Biochemist: The target is a lipoyl-binding domain-containing protein from Betaproteobacteria, possibly just one domain of it.

Its sequence is: MAHFVASPAAHAGEEESEGGKLTAAMPGKVNAVLAKAGETVSKDAPLMVMEAMKMKHAINAPGDGTSSEIFYGVGDQVQEGAPLLTFEAAAV

The starting design is an 85-residue minibinder: MKLRFKKSDNDMSASVPYDGTYVNLYVNLDEGTVYLIYNGDVEEYDISELDDAIDKFREFIEDLSDEDREEVEEFLREIKEKVNR

The two are predicted to dock like this:
């Protein structure tokens, strides 16, 4: 069992996968959803608040782009690797 | 960086640029909770403490232009009115 420090920057609470999905980096619960499907956001905009190991942290946009689909809502439990939302980076 | 405001039936949020990132005030009307979100950290308040959370949030908006600060204050008034009914 690995022991993780539970308050790293937003990058630790999310991982980018092939196809533009943001995934949960650790098991947790969705406490708030700030993203809206189809919304264009700037880098670092908060998209969700998650709770893991008694700590709450925000999932931030990894860059400029659009949140196109959101897979979970407030109160949902997610596992490591769960797709949280689809994020499409801004086109050139 | 731009101001962002969101309203729904269940929650409301404001995102404001601060110190190269965002500070966010989030209110969940169903749960009766308020989150002040800064730099990945979340401070939690009960909805009965909304004024205290707003006062803290205002510390982050002091650097905004007068026009932007006025927009934020109008949104904060909408939050209070919705909570008060």

Where does it sit?

Structural biologist: Its strands cover target Ala32, Leu34, Pro46 and Val49, a nonpolar patch bordered by Asn31, Lys36, Glu39 and Lys56. The structures and binding changes all come from computer modelling, with nothing measured.

Biochemist: What happens with binder asparagine 24 to leucine and tyrosine 35 to glutamine?

Structural biologist: Predicted binding is reduced. Originally, Asn24 rests on target Pro46, while Tyr35 hydrogen-bonds to target Asn31 and lies against Ala32 and Lys56. The mutant cannot be placed reliably, so its contacts are unknown.

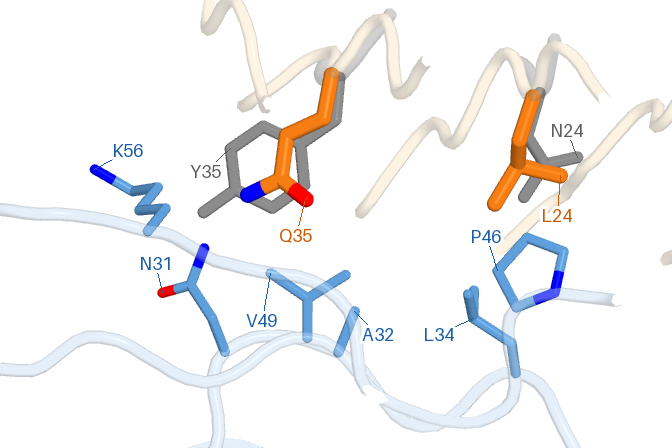
Tyrosine 35 to glutamine and asparagine 24 to leucine near target Asn31, Pro46 and Lys56, with old side chains gray, new ones orange and target residues blue. In every panel, a dashed line is a polar contact in that particular model; the text counts only contacts that most of the models share.

Biochemist: And lysine 6 to phenylalanine, tyrosine 22 to alanine and tyrosine 26 to leucine?

Structural biologist: The modelled interaction gets far weaker. Phenylalanine cannot reproduce Lys6's salt bridge to target Glu39 or its hydrogen bond to the Leu34 backbone. The rings contacting target Ala32 and Asp44 through Pro46 also go. Any of these losses could matter, and no dependable arrangement emerges.

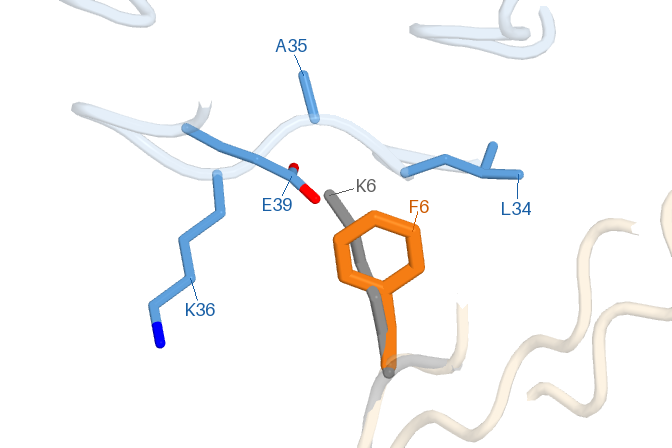
Lysine 6 to phenylalanine, overlaid on the earlier pose, near target Leu34 and Glu39.

Biochemist: What about glutamate 31 to lysine?

Structural biologist: Predicted binding is essentially unchanged. This loop position gains a glancing contact with target Val74, while contacts with target Ala45 and Val49 lapse elsewhere. The starting design stays.

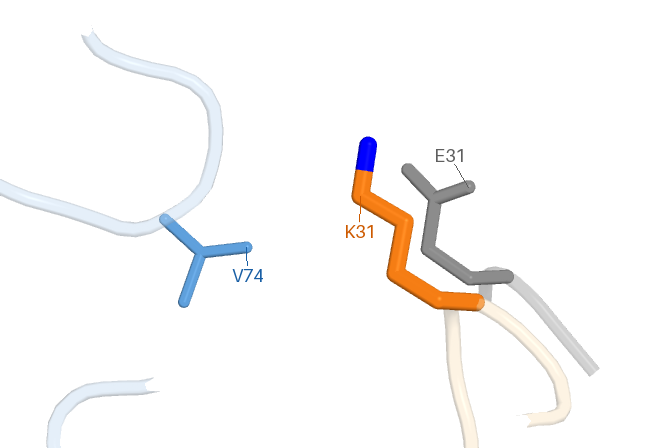
Glutamate 31 to lysine beside target Val74.

Biochemist: Threonine 21 to asparagine with tyrosine 35 to serine?

Structural biologist: This mutant is predicted to bind far worse, and its placement is uncertain. Thr21 only grazes target Asp44, so removing Tyr35's ring from target Asn31, Ala32 and Lys56 seems the likelier cause.

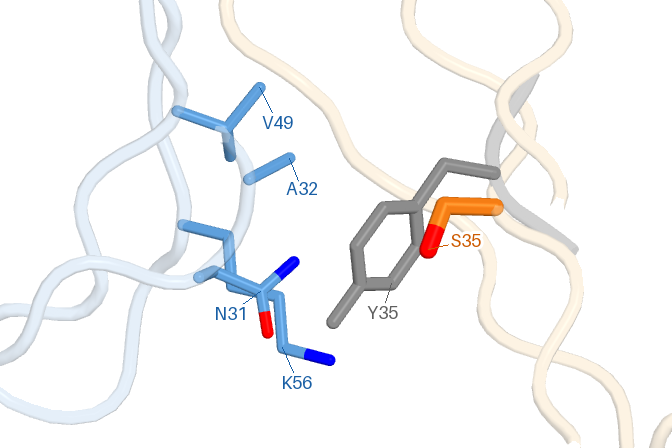
Tyrosine 35 to serine near target Asn31, Ala32 and Lys56.

Biochemist: How about asparagine 39 to glycine and glycine 40 to lysine?

Structural biologist: Predicted binding is improved, making this the best design so far. Where Asn39 has no lasting contact, Gly39's backbone hydrogen-bonds to target Asn60. Lys40 keeps the backbone bond to target Ala58 and adds a salt bridge to Glu14, and binder Val42 now reaches Ala58 too. Moving the flexible glycine may help the loop fit the target strand.

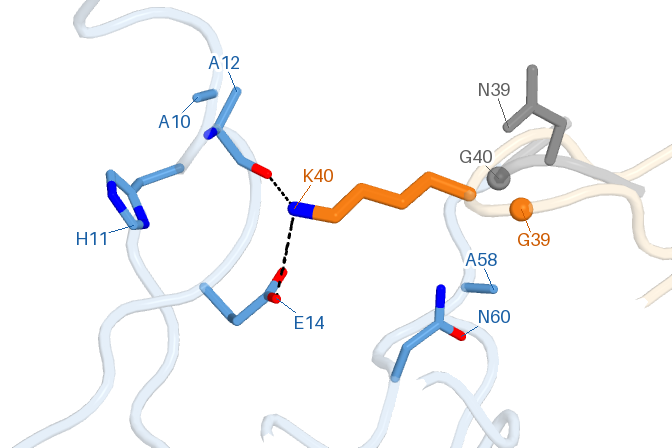
Asparagine 39 to glycine and glycine 40 to lysine near target Glu14, Ala58 and Asn60.

Biochemist: From there, aspartate 11 to glutamine, tyrosine 26 to aspartate and glutamate 67 to glycine?

Structural biologist: The modelled interaction gets weaker. Position 11 loses its salt bridge to target Lys36. Asp26 still meets target Leu34 but leaves Ala32, and a charge probably suits that nonpolar surface poorly. Position 67, in a helix, makes no lasting contact either way.

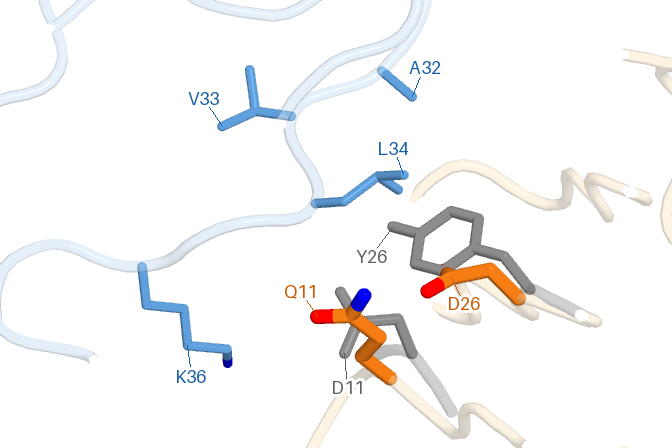
Tyrosine 26 to aspartate and aspartate 11 to glutamine near target Ala32, Leu34 and Lys36.

Biochemist: What does tyrosine 22 to phenylalanine do?

Structural biologist: It leaves predicted binding about unchanged and is not kept. Tyr22 now skims target Ser42 and Lys43, whereas Phe22 settles against Ser42 and Ala45. The hydroxyl appears dispensable.

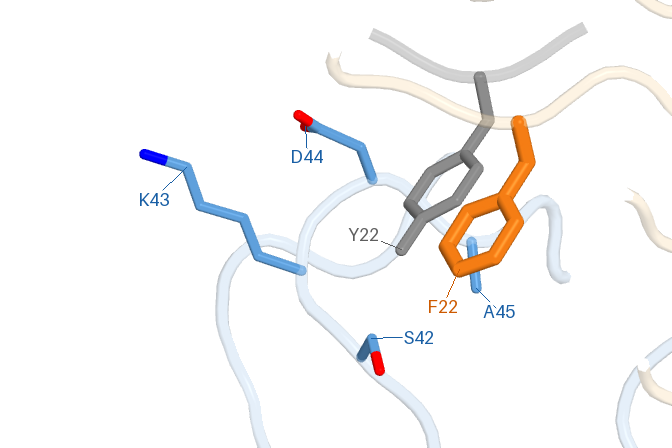
Tyrosine 22 to phenylalanine near target Ser42, Lys43 and Ala45.

Biochemist: Arginine 4 to tryptophan, aspartate 11 to leucine and tyrosine 35 to phenylalanine?

Structural biologist: The mutant is predicted to bind about equally well and is set aside. Trp4 lies against target Thr40 and Val41, which Arg4 only brushes, while Leu11 gives up the bridge to target Lys36. Phe35 retains the tyrosine's contacts. Gains and losses may cancel.

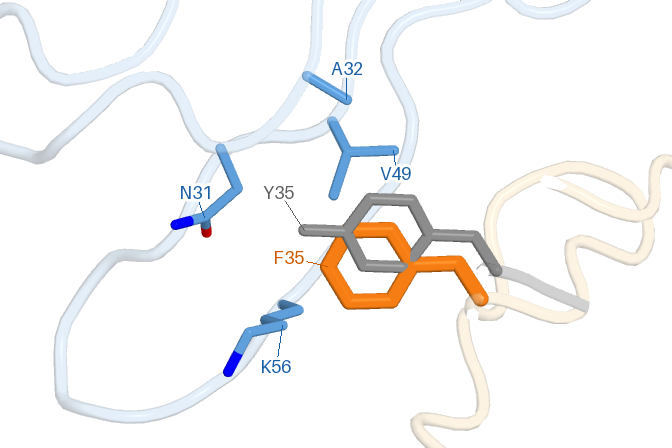
Tyrosine 35 to phenylalanine near target Asn31, Ala32, Val49 and Lys56.

Biochemist: And lysine 6 to arginine, glutamate 31 to lysine and valine 42 to alanine?

Structural biologist: Predicted binding is roughly unchanged, so none carries forward. Arg6 keeps the bridge to target Glu39 and adds a hydrogen bond to the Leu34 backbone. Ala42 loses target His57 and Ala58 but gains a backbone bond with Lys56. Position 31 touches target Val74 with either charge.

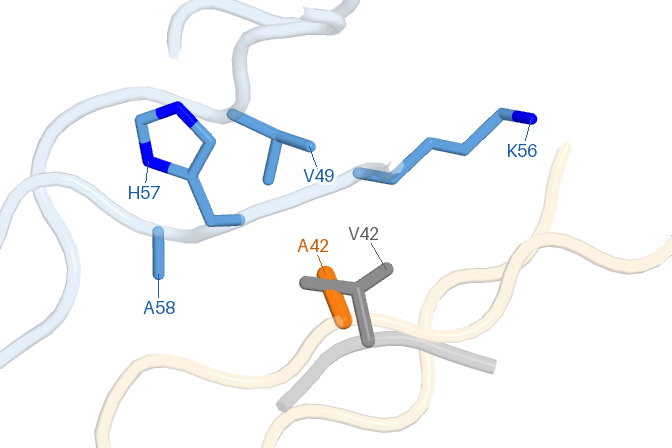
Valine 42 to alanine near target Val49, Lys56, His57 and Ala58.

Biochemist: What about serine 13 to leucine?

Structural biologist: The modelled interaction gets stronger, and Leu13 is kept. Serine makes no consistent contact, whereas leucine reaches target Leu34, plausibly burying more nonpolar surface. Binder Lys40's bridge to target Glu14 disappears, suggesting it is not essential.

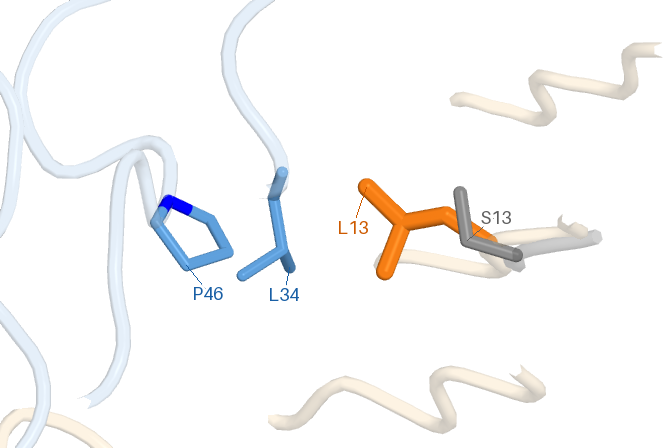
Serine 13 to leucine near target Leu34 and Pro46.

Biochemist: Then methionine 1 to serine, lysine 6 to arginine and serine 15 to glutamate?

Structural biologist: This mutant is predicted to bind better and becomes the best design so far. Arg6 retains the bridge to target Glu39 and bonds to the Leu34 backbone, despite lying against positively charged Lys36. Glu15 newly grazes target Ala45 and Pro46, and position 1 stays uninvolved. Elsewhere, binder Arg4 gains a bridge to Glu39, Thr21 bonds to target Asp44, and Ile37 meets Pro46. No single mutation can take the credit.

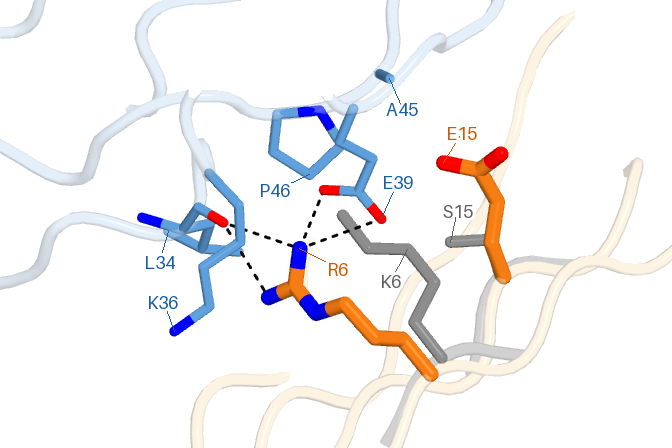
Lysine 6 to arginine and serine 15 to glutamate near target Leu34, Lys36, Glu39 and Pro46.

Biochemist: Aspartate 11 to phenylalanine with valine 42 to alanine?

Structural biologist: Predicted binding is greatly reduced. Phe11 loses the bridge to target Lys36, and Ala42 again withdraws from target His57 and Ala58. Each loss is tolerated in an earlier combination, so these contacts do not fully explain the size of the drop.

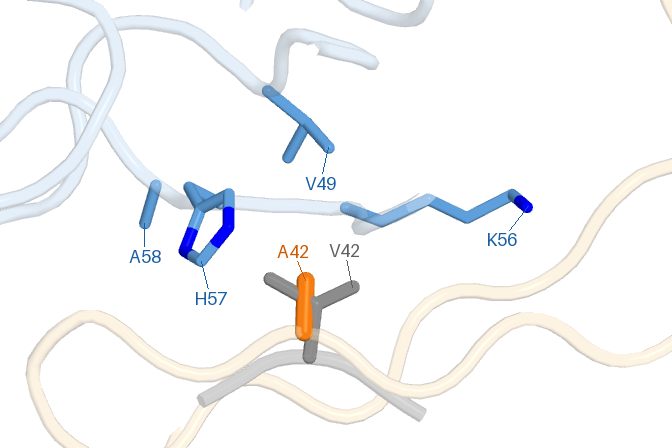
Valine 42 to alanine beside target Val49, Lys56, His57 and Ala58.

Biochemist: How about glutamate 15 to aspartate, asparagine 24 to glutamine and glutamate 44 to arginine?

Structural biologist: The modelled interaction gets much weaker, with no trustworthy placement. Glu44 pairs with target Lys56, which arginine might repel. Altered side-chain lengths at binder positions 15 and 24, beside target Pro46, could also contribute.

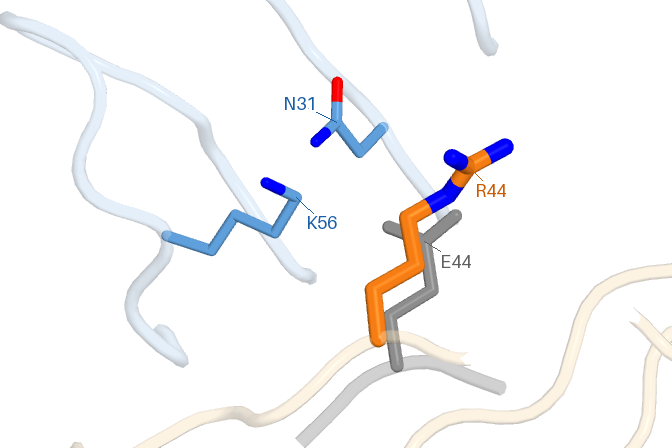
Glutamate 44 to arginine near target Asn31 and Lys56.

Biochemist: Leucine 13 to glutamine, glutamate 31 to leucine and glutamate 44 to histidine?

Structural biologist: That combination is predicted to bind worse. His44 stays against target Lys56 without the salt bridge, and Leu31 loosens the contact with target Val74. Gln13 contacts target Leu34 more fully than leucine now does, but its polar amide may suit that neighbor less.

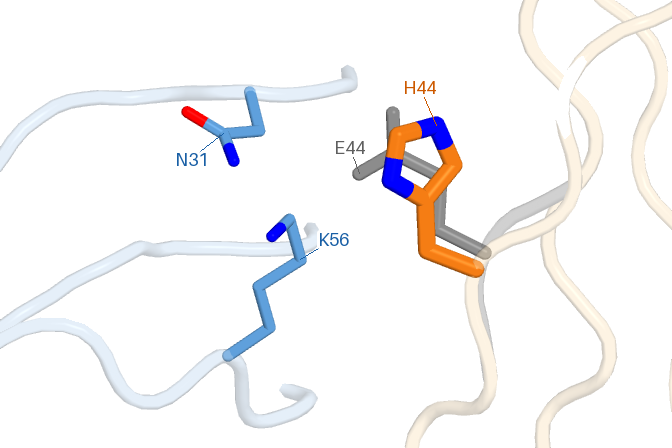
Glutamate 44 to histidine near target Asn31 and Lys56.

Biochemist: What of threonine 21 to asparagine and tyrosine 35 to lysine?

Structural biologist: Predicted binding is reduced. Asn21 loses the hydrogen bond to target Asp44. Lys35 bonds to target Asn31 and still touches Ala32, but leaves Val49. A flexible, charged chain is probably a poor substitute for a ring there.

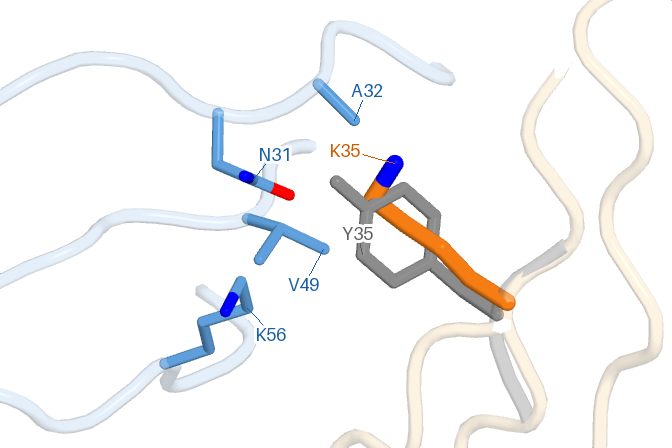
Tyrosine 35 to lysine near target Asn31, Ala32 and Val49.

Biochemist: And glutamate 31 to lysine, tyrosine 35 to phenylalanine and glutamate 44 to glutamine?

Structural biologist: Predicted binding is improved, and all three are kept. Gln44 trades the salt bridge with target Lys56 for a hydrogen bond to Asn31, while still lying along the lysine. Phe35 covers target Ala32 and Val49 and adds Asn31, and Lys31 stays against target Val74. Binder Tyr26 also gains contact with Ala32 and a bond to the target's Val33 backbone. The benefit may be shared among these changes.

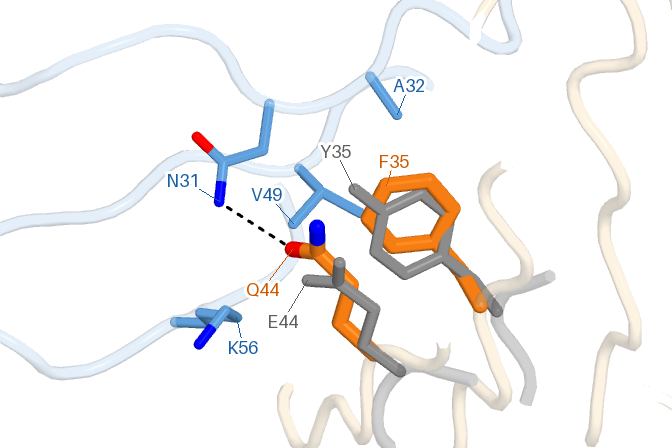
Tyrosine 35 to phenylalanine and glutamate 44 to glutamine near target Asn31, Ala32, Val49 and Lys56.

Biochemist: Which design is best overall?

Structural biologist: That last mutant, which is predicted to bind far better than the start, with a confidently modelled interface. It carries Ser1, Arg6, Leu13, Glu15, Lys31, Phe35, Gly39, Lys40 and Gln44.

Its sequence is: SKLRFRKSDNDMLAEVPYDGTYVNLYVNLDKGTVFLIYGKDVEQYDISELDDAIDKFREFIEDLSDEDREEVEEFLREIKEKVNR

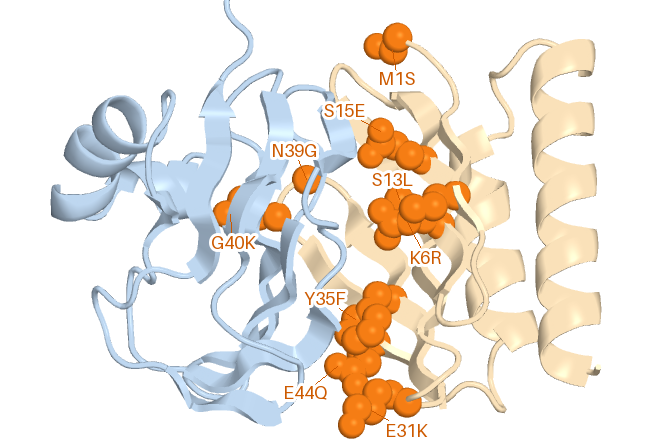
The final complex, with the target pale blue, the binder pale orange and side chains that differ from the start as orange spheres.

Biochemist: So what does this target want from a binder?

Structural biologist: The predictions favor nonpolar cover over target Ala32, Leu34, Pro46 and Val49, from aromatic rings at binder positions 26 and 35 and aliphatic side chains at 13, 37 and 42. Around that, they favor binder Arg4 and Arg6 facing target Glu39, Asp11 facing target Lys36, Gln44 bonding to target Asn31, and a Gly39–Lys40 loop whose backbone meets target Ala58 and Asn60.

They argue against small or flexible polar replacements at binder position 35, removing the ring at 26, replacing Asn24, arginine or histidine at 44, and losing Asp11 and Val42 together. Those cautions all come from combined mutations, so each remains an inference.